# Side-chain swaps in a minibinder against gas vesicle protein K

The target, gas vesicle protein K from Streptomyces sp. (possibly one domain of it): MTTQRRKVELDPDTVERDLARLVLTVVELLRQLMERQALRRVEGGDLTEEQEERIGLTLMLLEDRMELLRTRFGLEPEDLNLDLGPLGPLL

The starting binder, 69 residues long: NPYRETGRGYLLYLRLRIKPGDLPDPDVDDAEEARILRTILRYLIRFAKRNGMHEIADVLQMMYDNLGI

Backbone model:
């Protein structure tokens, strides 16, 4: 494999894209944490059907808004998968 | 997609997708977790706005407003 040996100067367009990818990855992580927290509450059985419906609609809307953001920045779903090395991918 | 016709249908979809072992530990204090998430969201919203990322800030705000429904 050919490797870039010297420290590469930061290309402003590349830095901006990398920053957007990082921020969107964090946003996606938080969205998925909300989904898991909501499922735990639903599985707990203390919610009415109306509360469950409202939660589900909110999560579905958030998923749709995240897809629009990803598309606006030209990213695919796999581009938001931050790999933590020994800890594996976050998503 | 039949799972997207209702909010409860979407929750069923999530239940099929997310395995029980991937759910938060039941010993985790939900109020403390929500407090931490809300704090993180506040800082991210401010960061996004200061950097002109207004569409991202809007999504983060929606998350903030609906946390702990």
């Amino acid at each position: 494999m050919t490797t870039q040996r010297r420290k590469v100067e930061l290309d402003p367009d590349t830095v901006e894209r990398d920053l957007a990818r990082l921020v969107l990855t964090v946003v996606e992580l938080l969205r998925q944490l909300m989904e898991r927290q909501a499922l735990r509450r639903v599985e707990g059985g203390d919610l009415t059907e109306e509360q469950e419906e409202r939660i589900g609609l909110t999560l579905m809307l958030l998923e749709d808004r995240m897809e629009l953001l990803r598309t606006r920045f030209g990213l695919e779903p796999e581009d938001l998968n931050l790999d933590l090395g020994p800890l594996g991918p976050l998503l | 997609n039949p799972y997207r016709e209702t909010g409860r249908g979407y929750l069923l979809y999530l239940r099929l997708r997310i395995k029980p072992g991937d759910l938060p530990d039941p010993d985790v204090d939900d109020a403390e977790e929500a407090r931490i998430l809300r704090t993180i969201l506040r800082y991210l919203i401010r960061f996004a706005k200061r950097n002109g990322m207004h569409e991202i800030a809007d999504v983060l705000q929606m998350m903030y407003d609906n946390l702990g429904i």

The site is mostly helical. Binder helix 1 faces an acidic stretch that includes target E35, E49, E52, E53 and E63. The following loop and the start of helix 2 meet target R36 and R40, while helix 3 lies along a hydrophobic surface that includes target L24, V27, M34 and L62.

All structures and binding effects here are inferred by computation, not observed in experiments. Each candidate is built on, and compared with, the best design so far, the incumbent.

## Candidate 1: R8N and L11N

Should R8N and L11N be made, recognition of the target is predicted to deteriorate. In helix 1, binder R8 forms salt bridges with target E49 and E52, and binder L11 rests against target E52 and G56. Neither asparagine keeps a steady contact, and binder R4 loses its bridges to target E63 and D64. Lost charge pairing and lost packing could both contribute. The starting design remains the incumbent.

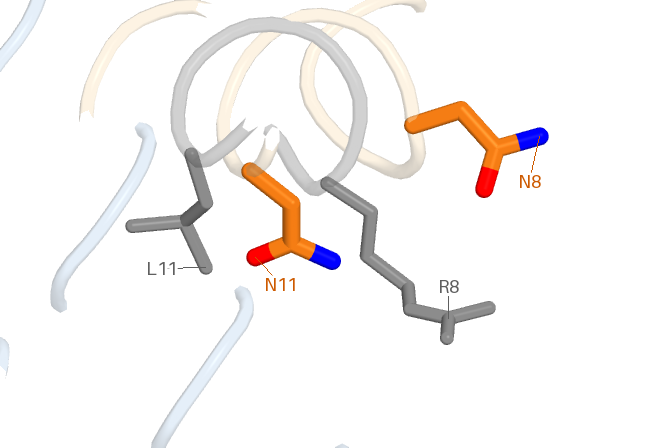
R8N and L11N, with the old binder overlaid on the new pose, old side chains gray and new ones orange; target residues, blue in close-ups, are too distant to appear here. Here and below, any dashes link polar atoms that lie close in one sampled model; some don't hold up in repeat predictions, and the text doesn't count them.

## Candidate 2: L11N and R15M

For target binding, L11N with R15M is a predicted impairment. This time the pose shifts, and binder N11 hydrogen-bonds to target E53. A turn along helix 1, M15 gives up the arginine's salt bridge to target E43 and lies against target E35, A38 and L59. Both setbacks share L11N, which casts suspicion on it without isolating it. Neither swap is kept.

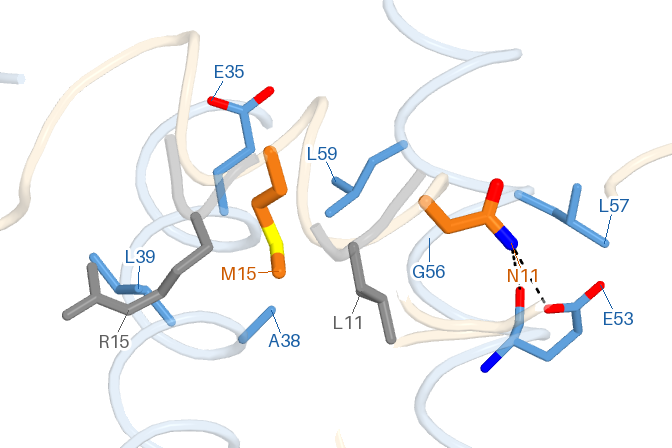
L11N and R15M, with the old binder overlaid on the new pose, near target E35, A38, E53, G56, L57 and L59.

## Candidate 3: E55M and I69D

If we introduce E55M and I69D, we expect much looser binding. In helix 3, binder M55 touches target L69 and R72 but cannot replace the glutamate's salt bridge to R72. The binder's terminal I69 nestles against target R54, I55 and T58, its backbone hydrogen-bonded to target R41; aspartate holds none of this. A charged group probably prefers water to that partly greasy patch, though either swap could drive the loss. The incumbent stays.

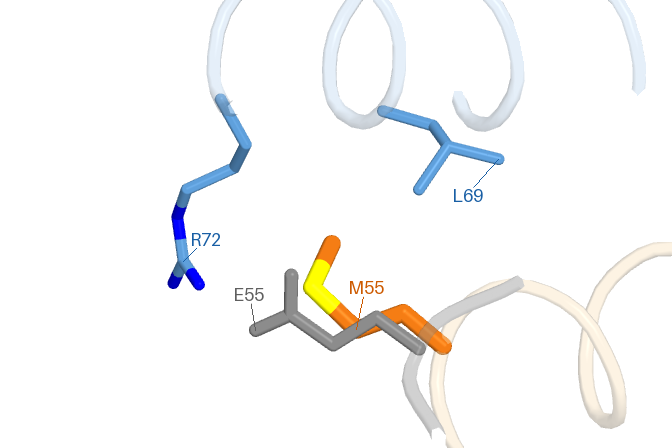
E55M beside target L69 and R72.

## Candidate 4: I56F

Our calculations indicate that I56F is roughly neutral toward complex formation. Binder I56, in helix 3, already touches target L24, L69 and F73, and the ring also reaches target A20 and V23. The patch seems to accept either hydrophobe without rewarding extra bulk, so isoleucine stays.

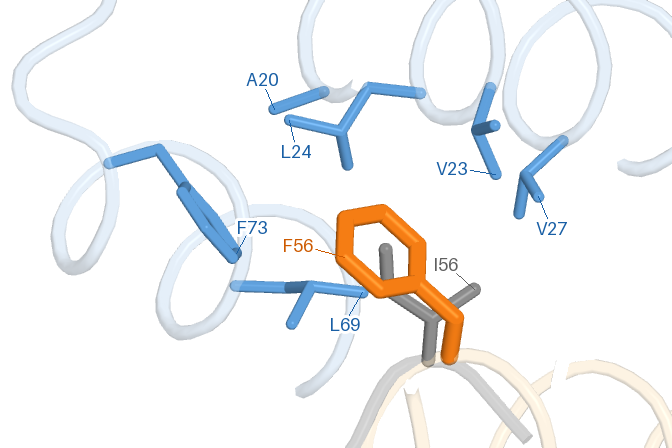
I56F among target A20, V23, L24, V27, L69 and F73.

## Candidate 5: G7N

With G7N on the binder, predicted binding is down against the incumbent. The helix 1 glycine hydrogen-bonds through its backbone to target E53. Asparagine bonds to that residue's backbone and adds packing against target E53, G56 and L57, but neighbouring binder R8 loses its packing against target E49 and E52 and its backbone bond to E53. Disturbing the neighbour may outweigh the gain, and the swap is dropped.

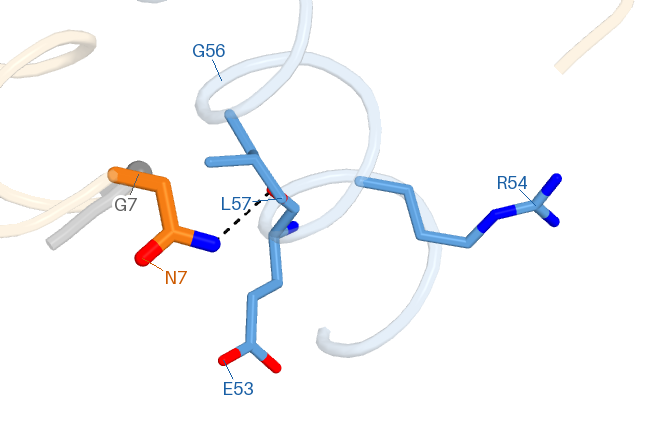
G7N with target E53, R54, G56 and L57.

## Candidate 6: T6H and G7Y

Little effect on affinity is expected from T6H with G7Y. Binder T6, just before helix 1, only grazes the target, whereas histidine leans on target M60. Binder Y7 covers target E52, E53, G56 and L57, and binder R4 switches its salt bridges from target E63 and D64 to E49 and E53. Since tyrosine is accommodated here, size alone is unlikely to explain G7N. The incumbent is unchanged.

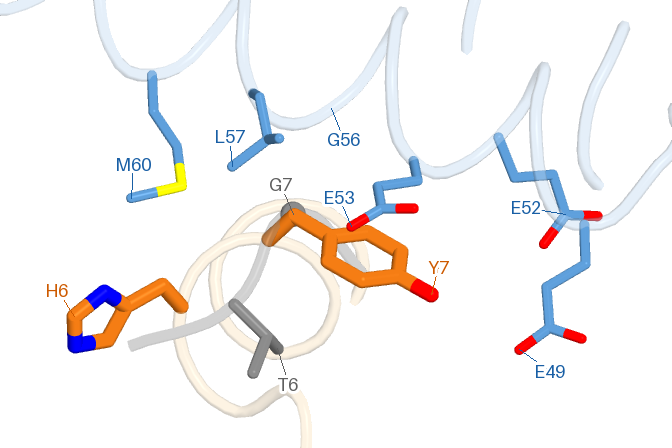
G7Y and T6H with target E49, E52, E53, G56, L57 and M60.

## Candidate 7: R8H and M63N

Should R8H and M63N be made, modelled recognition continues essentially unaltered. Binder H8 trades the arginine's salt bridges for hydrogen bonds to target E49, E52 and E53, suggesting that polar contact can stand in for charge. In helix 3, binder N63 retains the methionine's contacts with target M34 and L62 but not L30 and R31. The swaps could be individually harmless or could offset each other; neither is carried forward.

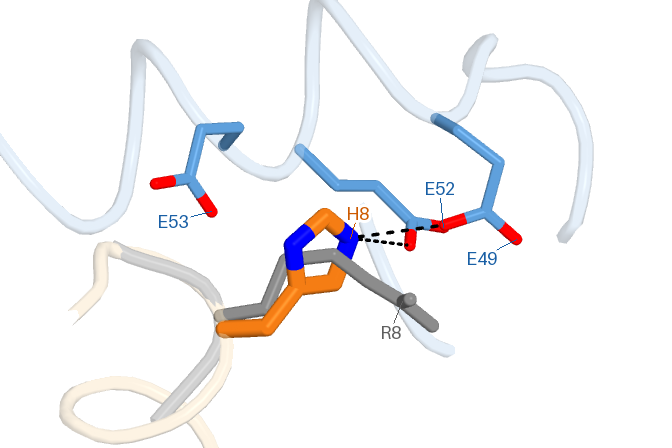
R8H facing target E49, E52 and E53.

## Candidate 8: D22E

Against this target, D22E is a predicted improvement. Binder D22, in the loop after helix 1, scarcely reaches target R36. Glutamate carries the same charge one methylene farther out and forms a salt bridge with it. That reach apparently outweighs two new like-charge approaches, binder E22 to target D83 and binder R17 to target R36. This becomes the incumbent.

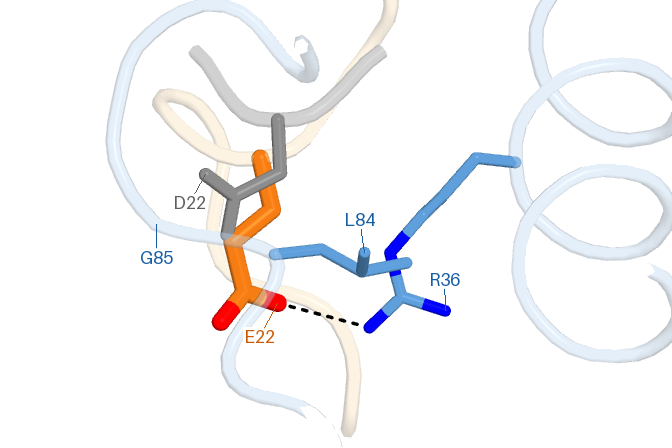
D22E with target R36, L84 and G85.

## Candidate 9: T6N and Y13K

If we introduce T6N and Y13K, we expect steady binding. Binder position 6 skims target E53 and L57 with either side chain. In helix 1, binder Y13 brushes target E63, and lysine finds no lasting partner despite its complementary charge. Both positions look peripheral, and the swaps are left behind.

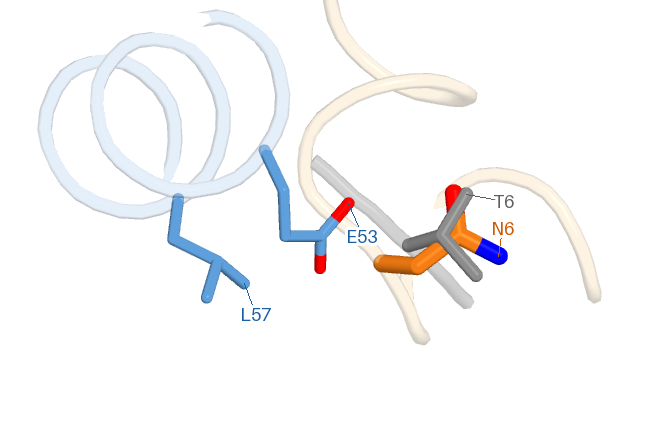
T6N near target E53 and L57.

## Candidate 10: L23V

Our calculations put L23V at about neutral for complex formation. The binder's loop leucine sits against target L39; the shorter valine gives this up and only grazes target R36 and R40. Binder D25 also loses a backbone hydrogen bond to target R40. The contacts do not explain why this costs so little. Leucine stays.

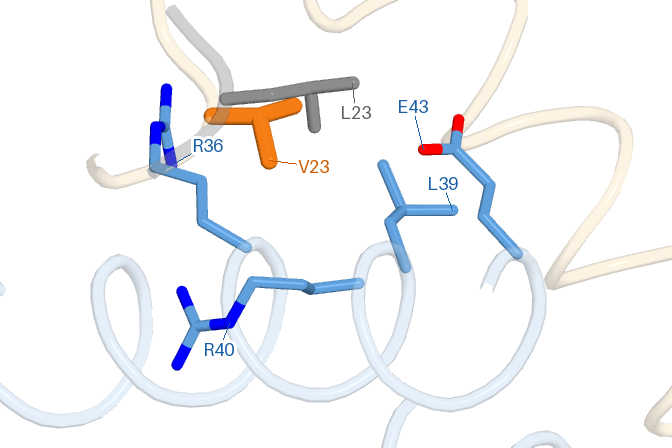
L23V with target R36, L39, R40 and E43.

## Candidate 11: A34S and D58E

With A34S and D58E on the binder, computed binding is up against the incumbent. Neither original residue has a steady partner. In helix 2, the serine hydroxyl hydrogen-bonds to target Q37, and binder D30 and E33 gain hydrogen bonds to the same glutamine. In helix 3, the longer E58 forms a salt bridge with target R65. Either or both could account for the gain, and both join D22E in the incumbent.

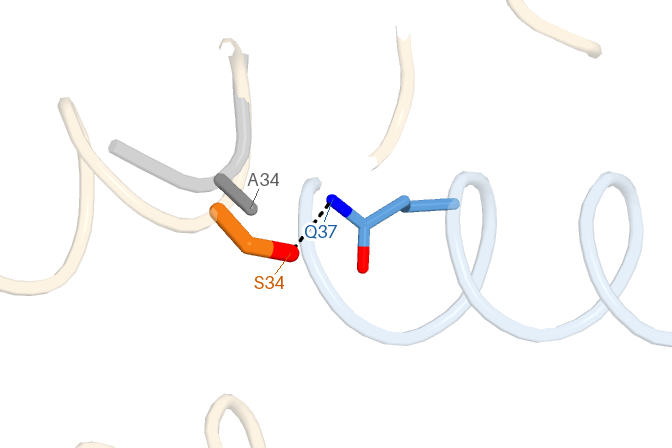
A34S beside target Q37.

## Candidate 12: L23V and L37M

The expected effect of L23V with L37M on affinity is detrimental. Binder L37, in helix 2, hardly meets the target, while methionine reaches target L33 and M34. Binder V23 now contacts target R40, and nearby packing rearranges: binder L14 leaves target L39, and binder P24 leaves target R40. L23V alone is neutral on the previous incumbent, so the cost may lie in the methionine, the combination or the changed background. Both are dropped.

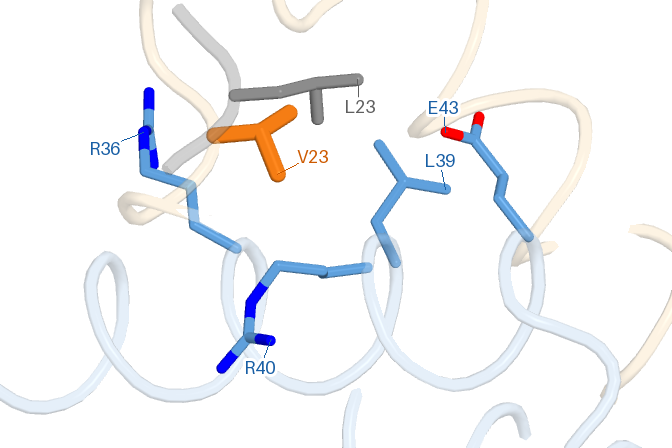
L23V alongside target R36, L39, R40 and E43.

## Candidate 13: P24A and N66V

Should P24A and N66V be made, recognition is predicted to improve slightly. In the binder's loop, alanine forfeits the proline's contacts with target R36 and R40. Late in helix 3, binder N66 touches target M34 and T58 and hydrogen-bonds to the backbone of target I55; valine instead packs against I55 and T58. A nonpolar side chain plausibly suits that surface, although the swaps are not tested separately. Both enter the incumbent.

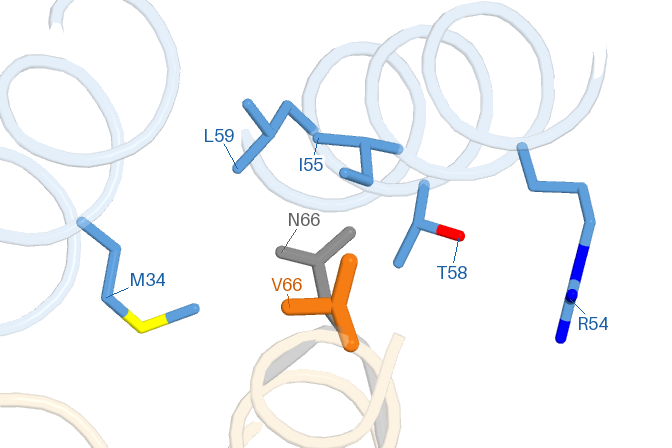
N66V among target M34, R54, I55, T58 and L59.

## Candidate 14: Y10W and N51M

For predicted binding, Y10W with N51M is a wash. In helix 1, tryptophan keeps the tyrosine's packing against target L59 and M60 and adds G56, but lacks its hydrogen bond to target E63, perhaps an even trade. Binder position 51, in helix 2, stays at the fringe near target L19. The incumbent stands.

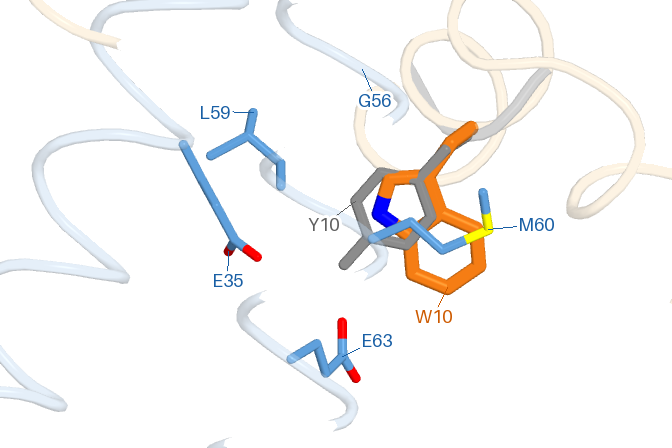
Y10W with target E35, G56, L59, M60 and E63.

## The final design

The best design carries D22E, P24A, A34S, D58E and N66V. It is predicted to bind far better than the start, and its interface is modelled with confidence.

Its sequence: NPYRETGRGYLLYLRLRIKPGELADPDVDDAEESRILRTILRYLIRFAKRNGMHEIAEVLQMMYDVLGI

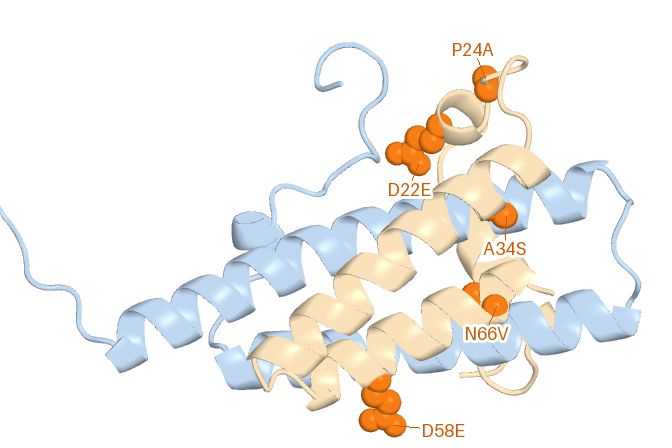
The final complex, with the target pale blue, the binder pale orange and the side chains that differ from the start as orange spheres.

## What this target wants from a binder

The predictions favor a hydrophobic face flanked by polar groups that reach their partners. Binder F47, M53, I56, L60, M62, M63, V66, L67 and I69 supply that face. Glutamate at binder position 22, pairing with target R36, is the only gain traced to a single swap. Binder S34 and E58 are favored together, meeting target Q37 and R65, while acidic binder D30 and E33 pair with target R40, and binder E55 with target R72.

Along helix 1, the models favor a side chain at position 8 that engages the target's glutamates, an aromatic at 10, leucine at 11 and arginine at 15. They argue against asparagine at 7 and against the pairs R8N with L11N, L11N with R15M, L23V with L37M and, most strongly, E55M with I69D. Extra bulk alone, as at binder position 56, brings no predicted gain.